Substitutions in a minibinder against a RelE/ParE family toxin

The target was a type II toxin-antitoxin system RelE/ParE family toxin from Yokenella regensburgei.

Target sequence: MMKYLSFIETPLFSRDRHSVMEEDEFQELQSYLLEHHEHGYVIAGTGGCQKIRWSRRNVAGKRGGIRVIYYVRLCSEKIYLLMVYPKNVKDDLTEKEKQAIAKVIHTLR

Starting binder sequence: MIEFDKLEVLDKDDFSDDKSSAIVQQFKGESDGKTYYIVLLTKGSNDSDEDQVLAFVSKDDPEDPLPAYAENGNIDDISELKIKEQ

In silico complex, binder last:
């Protein structure tokens, strides 16, 4: 079964990914999400956003870990890449941030 | 690039706390005789001066909303809002 999902980057994601990964690593991330997006951790209170942990290939240890926040809209066959950040910069979304994201996500439904 | 002839604020929700700012605004805009519905998230942190923008635009036909970005990133003056569709 061929899986076909289009990736849509938000401006926030596009800006931040250039500081945390090279283009070929971003392609690896996209390939991973095409195959494994349904296994991401669902973030309660966001209207269905998911989170994965990604280990950057050129950064060892705890500082190599990044968080990717995304939303899968299957009816349009799209994965919205919302946010990316290193773990040492931000631990988790606050409850207020989750509420803000949920309001945006409800517009996408 | 979409530049709006007319822009109306429909809603503004402030989800900011003492660690970060998060503001969601909803607009109704007109451009070239078409109506647009815009949801704009502005997000920042207390240890950063930069605003982070997440925007989505829905036309009169909401069946396929598309992500968009604000040009120049400054949304404090709503009359300067410009949206680039992907």
């Amino acid at each position: 079964m061929m899986k076909y999902l289009s990736f849509i980057e938000t401006p926030l994601f596009s800006r931040d990914r250039h500081s945390v990964m090279e283009e070929d690593e971003f392609q690896e991330l996209q390939s991973y999400l095409l195959e494994h997006h349904e296994h991401g951790y669902v973030i309660a209170g966001t209207g269905g956003c998911q989170k994965i942990r990604w280990s950057r290939r050129n950064v060892a240890g705890k500082r190599g870990g990044i968080r990717v926040i995304y939303y899968v809209r299957l009816c349009s066959e799209k994965i919205y890449l919302l946010m990316v950040y290193p773990k040492n910069v931000k631990d988790d979304l606050t409850e207020k941030e989750k509420q803000a994201i949920a309001k945006v996500i409800h517009t996408l439904r | 690039m979409i530049e709006f002839d007319k822009l109306e604020v429909l809603d503004k929700d402030d989800f900011s706390d003492d660690k970060s700012s998060a503001i969601v605004q909803q607009f109704k805009g007109e451009s070239d005789g078409k109506t647009y519905y815009i949801v704009l998230l502005t997000k920042g942190s207390n240890d950063s001066d930069e605003d982070q923008v997440l925007a989505f635009v829905s036309k009169d036909d909401p069946e396929d909303p598309l992500p968009a970005y604000a040009e120049n990133g400054n949304i404090d003056d709503i009359s300067e809002l410009k949206i680039k569709e992907q």

Nothing here was tested at the bench, and all structures and effects on binding are a model's predictions.

The first mutant changed the binder's phenylalanine 15 to glutamate and leucine 41 to methionine. Phe15, in a loop, lay against Lys96, Gln99, Ala100 and Lys103 on the target's C-terminal helix, while Leu41, on the binder's third strand, only grazed Ala100 and Val104. The mutant scored below its parent, the starting design, and could not be placed reliably on the target. Glutamate might seem suited to the nearby lysines, but it probably could not replace a ring covering their aliphatic stems and the alanine.

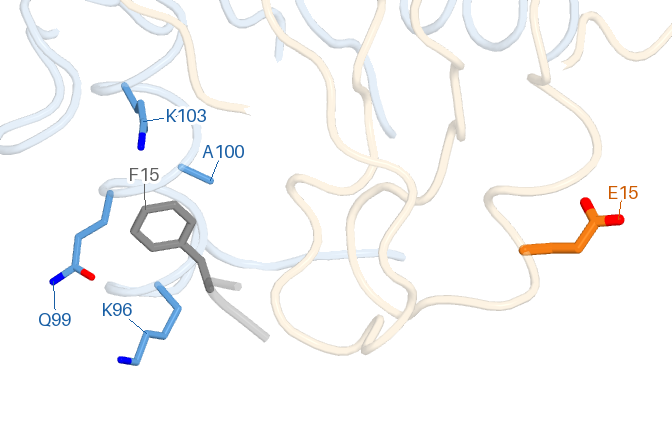
Phenylalanine 15 to glutamate, overlaid on the parent's pose, with the old side chain gray, the new one orange and target Lys96, Gln99, Ala100 and Lys103 blue. These views use one predicted model apiece and draw its polar contacts as dashes; the text follows the consensus of the predictions, so the two can differ.

Next came lysine 43 to aspartate with leucine 54 to histidine. Lys43, on the third strand, touched the target's Met83 and formed a salt bridge with its Glu97, though it also sat near the like charge of Lys90. Leu54, on the fourth strand, rested on target Thr10. Predicted binding was weaker, and the binding mode uncertain. Aspartate could repel Glu97, and histidine brought polarity to a greasy position, so either may have been responsible.

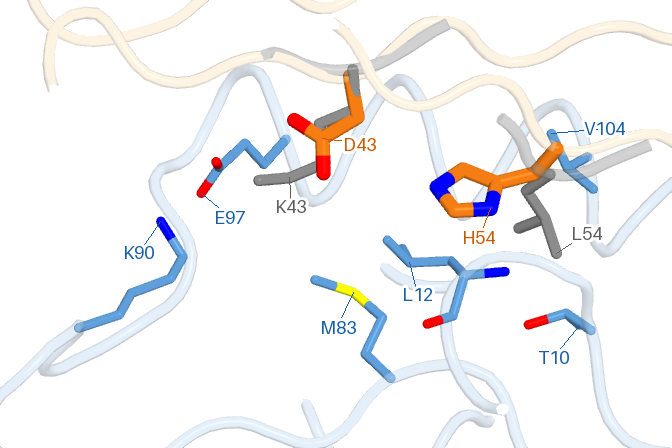
Lysine 43 to aspartate and leucine 54 to histidine, overlaid on the parent's pose near target Thr10, Met83, Lys90 and Glu97.

Leucine 41 to valine was then paired with lysine 43 to tyrosine, altering the light contact with target Ala100 and Val104 and the site between Met83, Lys90 and Glu97. This was a poorer predicted binder, with no dependable placement from which to read contacts. Valine may have been too short to reach the helix, or tyrosine too bulky and rigid.

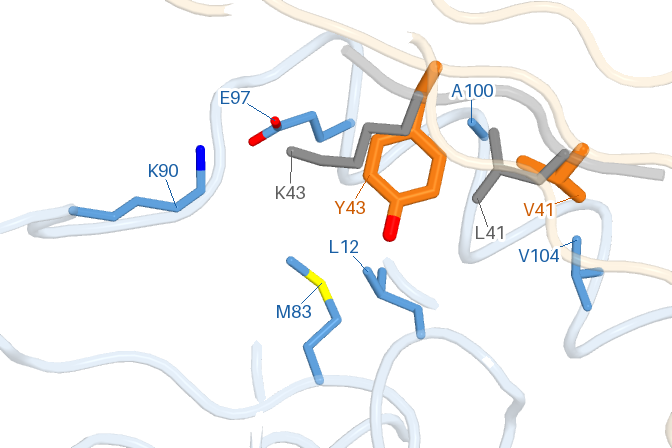
Leucine 41 to valine and lysine 43 to tyrosine, with target Met83, Lys90, Glu97, Ala100 and Val104.

The following mutant took lysine 43 to methionine and glycine 44 to serine. The lysine was the salt-bridge partner of target Glu97, whereas the glycine beside it had no lasting target contact. Computed binding went up sharply, and this mutant became the parent. Met43 kept the contacts with Met83 and Glu97, giving up both the salt bridge and the repulsion from Lys90, and the binder's Leu41 now settled against target Ala100 and Ile101. A flexible, uncharged chain probably fitted this site better than lysine, aspartate or tyrosine. Ser44 made no steady contact, but an effect through the backbone could not be excluded.

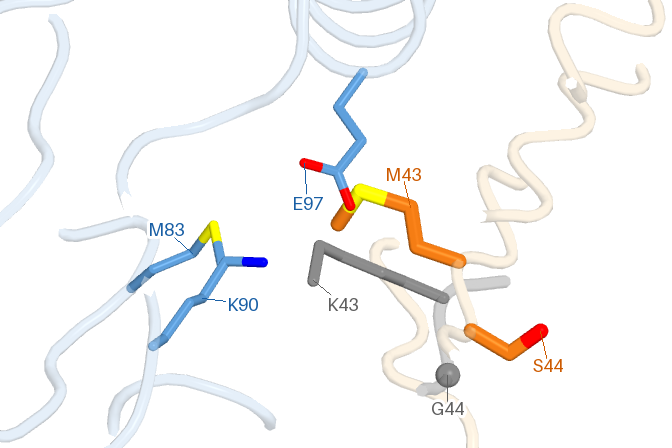
Lysine 43 to methionine and glycine 44 to serine, with target Met83, Lys90 and Glu97.

On that background, valine 39 went to alanine and leucine 54 to phenylalanine. Val39, on the third strand, met target Val104 and Thr107, and Leu54 by now touched both Thr10 and Leu12. The modelled interface deteriorated. Ala39 only brushed Thr107, and Phe54 kept Leu12 but lost Thr10. Both remained hydrophobic, which suggested that size and shape mattered too.

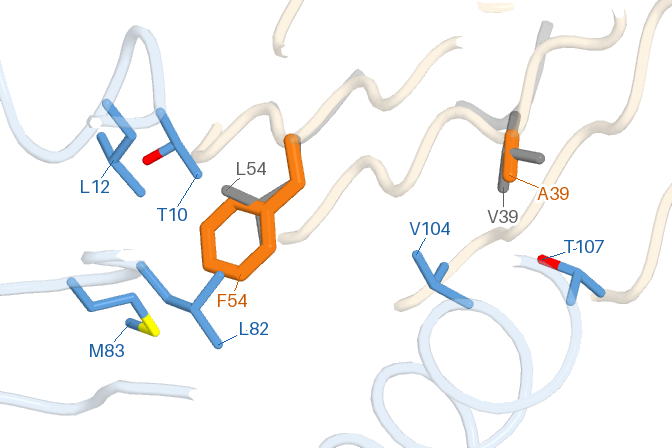
Valine 39 to alanine and leucine 54 to phenylalanine, with target Thr10, Leu12, Val104 and Thr107.

Glutamine 26 to leucine was combined with phenylalanine 56 to asparagine. Gln26, on the second strand, skimmed target Lys103 and Thr107. Phe56, on the fourth, spanned Tyr80 on a target strand and Val104 and Leu108 on the helix. The mutant scored far below the parent. Neither new residue held a contact, and the binder's Leu41 lost Ala100 and Ile101 while its Leu54 lost Leu12. The likelier cause was the small amide at 56, which left a hydrophobic patch uncovered.

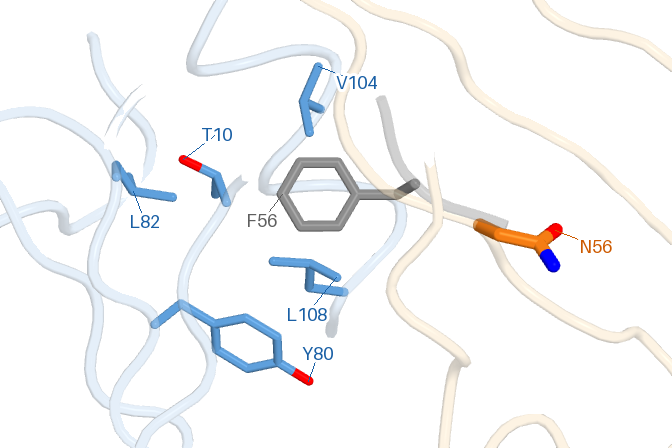
Phenylalanine 56 to asparagine, with target Tyr80, Val104 and Leu108.

Another mutant changed leucine 54 to lysine and alanine 68 to glycine. The leucine sat on target Thr10 and Leu12, and the alanine, on the fifth strand, was just within reach of Pro11. Predicted binding was much weaker. Gly68 stayed marginal, and Lys54 only grazed Thr10, Leu12 and Leu82. The binder's Leu41 again lost Ala100 and Ile101, and its Glu50 lost a salt bridge to target Arg15. A charge was probably unwelcome among those leucines, and glycine may have loosened the strand.

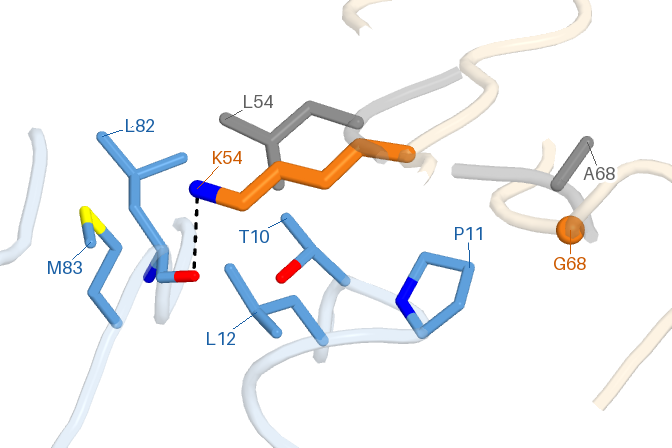
Leucine 54 to lysine and alanine 68 to glycine, with target Thr10, Pro11, Leu12 and Leu82.

Phenylalanine 56 to tryptophan came with proline 67 to phenylalanine. Phe56 covered target Tyr80, Val104 and Leu108, while Pro67, on the fifth strand, lay along Ile8, Glu9 and Thr10. Computed binding went down steeply. Phe67 reached Ile8, Thr10, Pro11 and Tyr80, but Trp56 retained only Leu108, and salt bridges from binder Glu50 and Asp64 to target Arg15 and Arg73 disappeared. The larger rings may have kept the two surfaces from seating together.

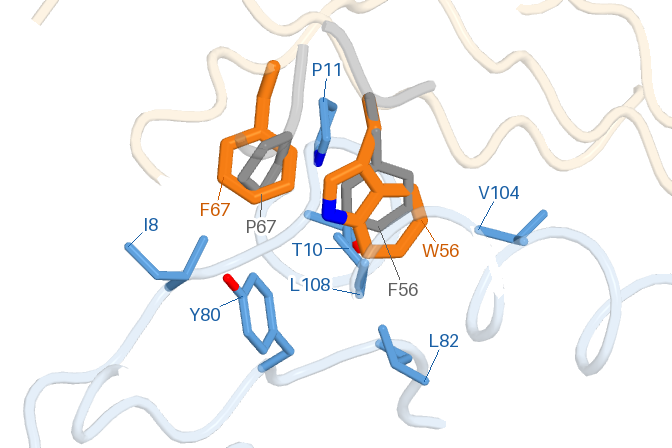
Phenylalanine 56 to tryptophan and proline 67 to phenylalanine, with target Ile8, Thr10, Pro11, Tyr80, Val104 and Leu108.

Serine 20 was then changed to arginine and aspartate 47 to glutamate. Ser20, on the second strand, made only glancing contact with target Thr94, and Asp47, in a loop, had no steady partner. The result was a better predicted binder, which took over as parent. Arg20 lay against Thr94 and formed a salt bridge with Glu97, and the binder's Ala22 came to touch Glu97 too. Giving that glutamate a positive partner again apparently outweighed the arginine's proximity to target Lys90. Glu47 stayed out of contact, so arginine was the likelier contributor, although it was not tested alone.

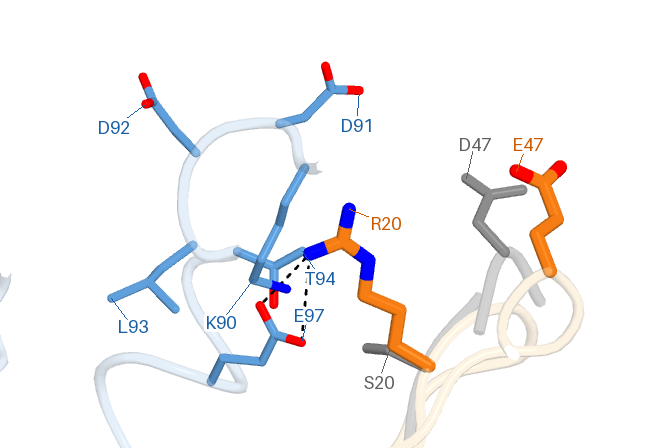
Serine 20 to arginine and aspartate 47 to glutamate, with target Lys90, Thr94 and Glu97.

The next substitutions were phenylalanine 15 to leucine and valine 24 to asparagine. Both original residues faced the target helix, Phe15 from Lys96 to Lys103 and Val24, on the second strand, at Ala100, Lys103 and Val104. The modelled interface deteriorated markedly. Leu15 reached only Ala100 and Asn24 only Lys103, and the salt bridge from binder Asp11 to Lys103 was among the other losses. This face of the helix seemed to need broad apolar cover.

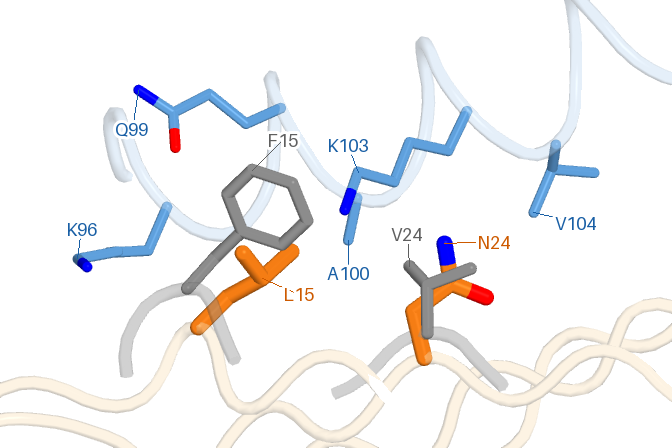
Phenylalanine 15 to leucine and valine 24 to asparagine, with target Lys96, Gln99, Ala100, Lys103 and Val104.

Arginine 20 to leucine and alanine 22 to phenylalanine replaced two second-strand residues that met target Glu97, the arginine through its salt bridge. This mutant was a much poorer predicted binder, and the model could not settle on how it docked. Leucine could not pair with the glutamate, and a ring in place of a methyl group may have crowded the helix.

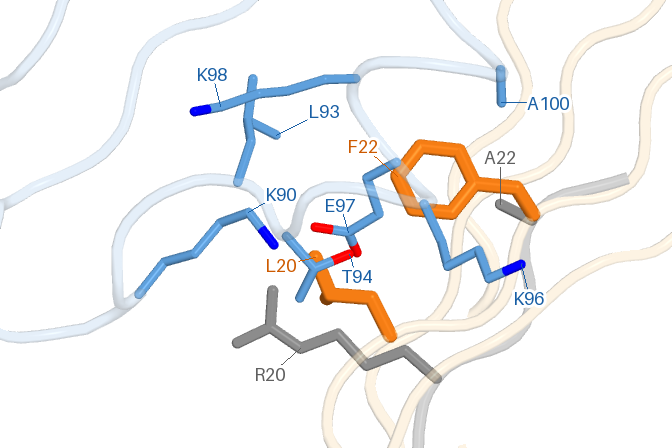
Arginine 20 to leucine and alanine 22 to phenylalanine, overlaid on the parent's pose near target Lys90, Thr94 and Glu97.

Aspartate 13 to asparagine was tried with valine 24 to glutamate. Asp13, on the first strand, lay against target Lys103 and paired with its charge, and Val24 covered Ala100, Lys103 and Val104. The mutant scored well below the parent and had no trustworthy placement. Asparagine could not sustain a salt bridge, and glutamate at 24 probably put a carboxylate against apolar surface, despite the lysine nearby.

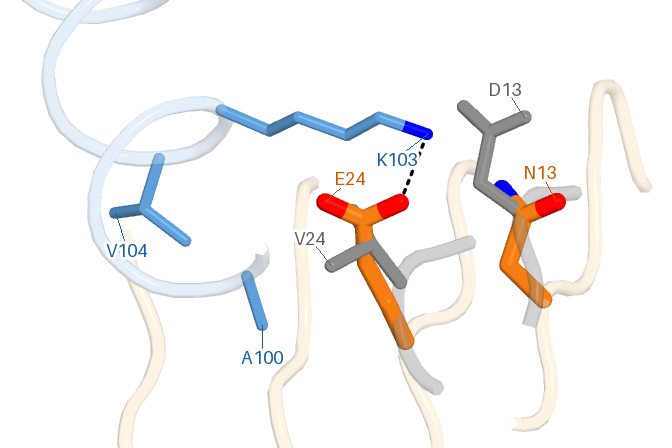
Aspartate 13 to asparagine and valine 24 to glutamate, with target Ala100, Lys103 and Val104.

Then aspartate 11 went to glutamate and phenylalanine 56 to glycine. Asp11, on the first strand, also paired with target Lys103, and Phe56 occupied the Tyr80, Val104 and Leu108 patch. Computed binding went down a long way. Glu11 preserved the salt bridge, but Gly56 held no contact, the binder shifted on the target, and its Asp64, Pro67 and Gln86 lost Lys78, Thr10 and Pro11, respectively. The missing ring was the probable cause, as it seemed to anchor the pose.

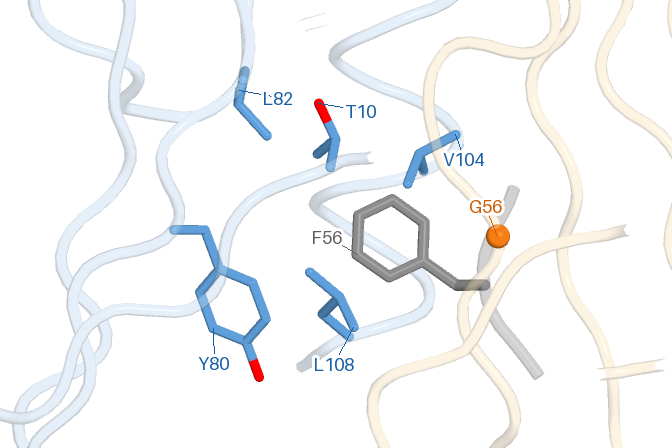
Phenylalanine 56 to glycine, with target Thr10, Tyr80, Leu82, Val104 and Leu108.

Aspartate 13 to tyrosine and leucine 54 to asparagine altered a salt-bridge partner of target Lys103 and the residue resting on Thr10 and Leu12. Predicted binding was far weaker. Tyr13 still touched Lys103, but the lysine lost its salt bridges to both positions 11 and 13. Asn54 kept its neighbours and hydrogen bonded to Thr10, and the binder's Pro65 made a backbone hydrogen bond to target Tyr80. These gains apparently did not offset the lost charge pairs and the withdrawal of binder Leu41 from Ala100 and Ile101.

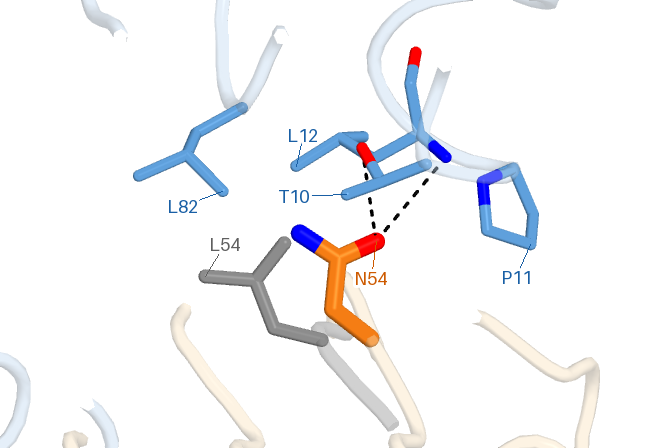
Leucine 54 to asparagine, with target Thr10, Pro11, Leu12 and Leu82.

Glutamine 26 to tyrosine was made alongside glutamate 50 to glutamine. Gln26 lightly touched target Lys103 and Thr107, and Glu50, in a loop, paired with Arg15. The modelled interface deteriorated. Tyr26 merely skimmed Lys103, Gln50 lost its partner, and binder Asp11 no longer bridged to Lys103. New contacts from binder Gln52 to target Lys90 and from Phe56 to Thr10 seemingly did not make up for the salt bridges.

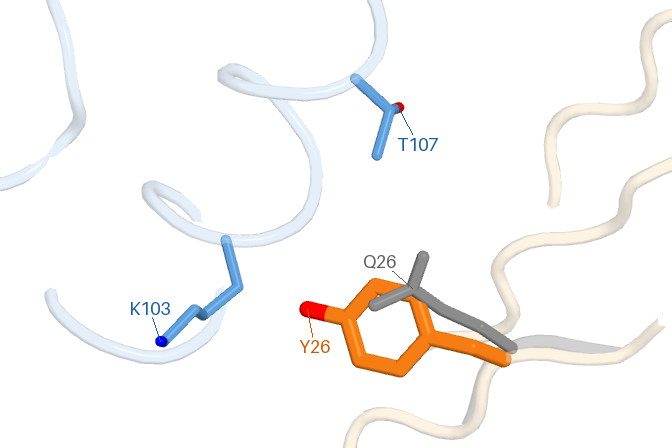
Glutamine 26 to tyrosine, with target Lys103 and Thr107.

Glutamine 52 to lysine and proline 65 to methionine involved a fourth-strand residue touching target Leu12 and a loop residue touching Leu108. The mutant scored about level with the parent, which was kept. Both new side chains maintained those contacts, presumably through their aliphatic portions, although binder Asp64 lost its salt bridge to target Lys78.

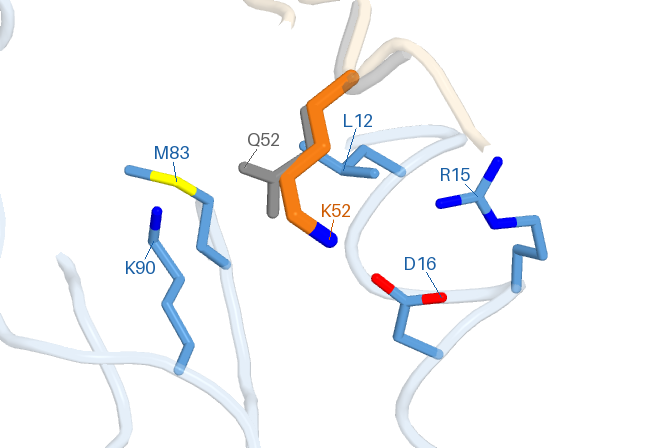
Glutamine 52 to lysine, with target Leu12, Arg15, Asp16 and Lys90.

Glutamine 52 to lysine was also paired with aspartate 11 to glutamate, at the contacts with target Leu12 and Lys103, respectively. Computed binding was essentially unchanged, and neither substitution was carried forward. Both contacts survived, Lys52 added a salt bridge to target Asp16, and binder Arg20 added one to Asp91, while Leu41 lost Ala100. Exposed charge pairs may have been worth little here. The result also supported glycine 56 as the cause of the earlier drop with Glu11.

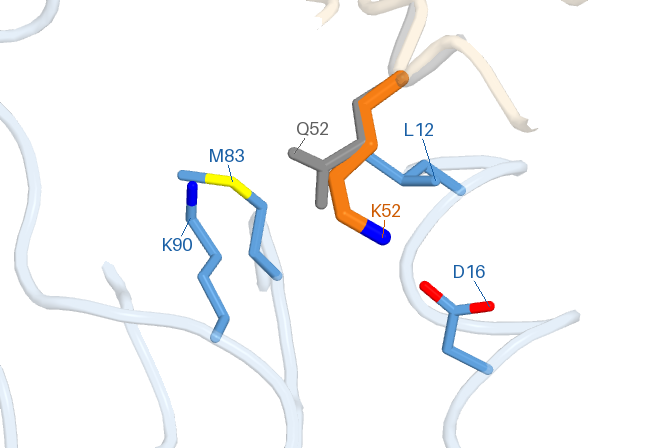
Glutamine 52 to lysine, with target Leu12, Asp16, Met83 and Lys90.

Phenylalanine 15 to leucine was next combined with leucine 41 to phenylalanine. Phe15 lay along the target helix from Lys96 to Lys103, and Leu41 nestled against Ala100, Ile101 and Val104. The mutant scored far below the parent, and its position on the target was doubtful. Moving the ring from one site to the other probably left too little cover at 15, too much bulk at 41, or both.

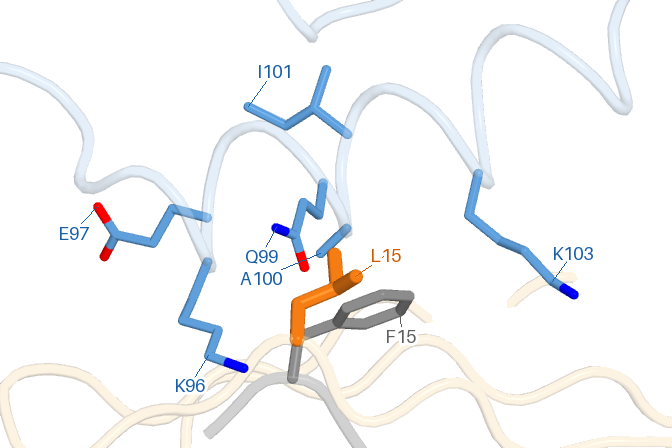
Phenylalanine 15 to leucine, overlaid on the parent's pose near target Lys96, Gln99, Ala100 and Lys103.

Proline 67 to methionine and alanine 68 to glycine changed the fifth strand, where the proline met target Ile8 and Thr10 and the alanine grazed Pro11. Predicted binding was weaker. Met67 kept the proline's contacts and added Tyr80, and Gly68 still grazed Pro11, but binder Asp64 lost its salt bridges to Arg73 and Lys78, and Leu41 lost Ala100. The local contacts did not explain the decline, though a floppier backbone might.

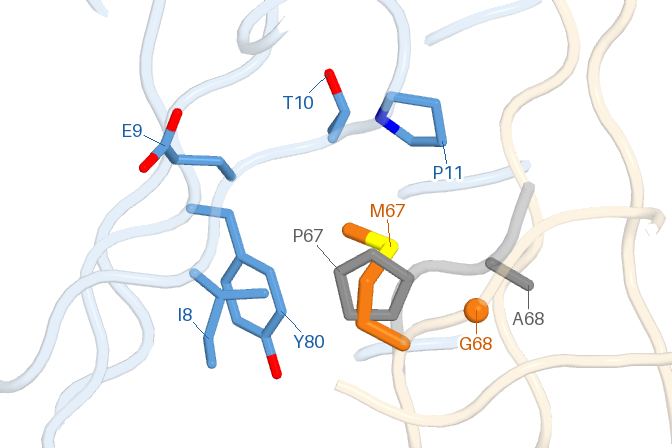
Proline 67 to methionine and alanine 68 to glycine, with target Ile8, Thr10, Pro11 and Tyr80.

The best design therefore carried lysine 43 to methionine, glycine 44 to serine, serine 20 to arginine and aspartate 47 to glutamate. It scored far above the starting design, with a confidently modelled interface.

Final binder sequence: MIEFDKLEVLDKDDFSDDKRSAIVQQFKGESDGKTYYIVLLTMSSNESDEDQVLAFVSKDDPEDPLPAYAENGNIDDISELKIKEQ

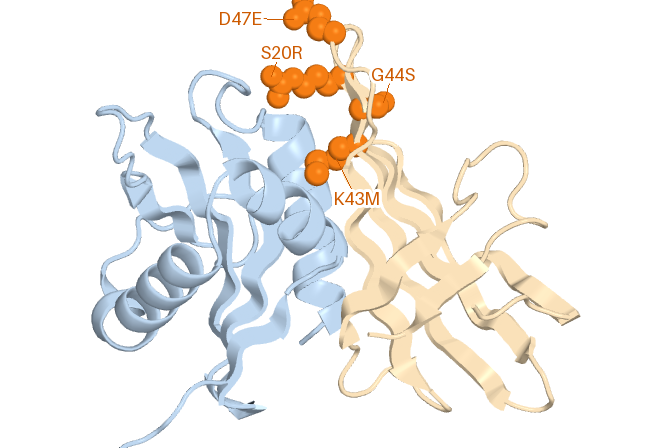
The final complex, with the target pale blue, the binder pale orange and the side chains that differ from the start as orange spheres.

With the caution that substitutions always came in pairs, the predictions favored a closely fitted hydrophobic surface on the binder. Phe15, Val24, Val39 and Leu41 covered the target helix around Ala100 and Val104, Phe56 spanned Tyr80, Val104 and Leu108, and Leu54 and Pro67 met the stretch from Ile8 to Leu12. Flexible, neutral Met43 suited the site beside target Met83. Around this core they favored complementary charges, with binder Arg20 facing Glu97, acids at 11 and 13 facing Lys103, and Glu50 facing Arg15. Positions 11, 52 and 65 tolerated the replacements tried. The predictions argued against polar or charged residues at 15, 24, 54 and 56, against shrinking the core side chains, and against larger rings at 22, 41, 54, 56 or 67.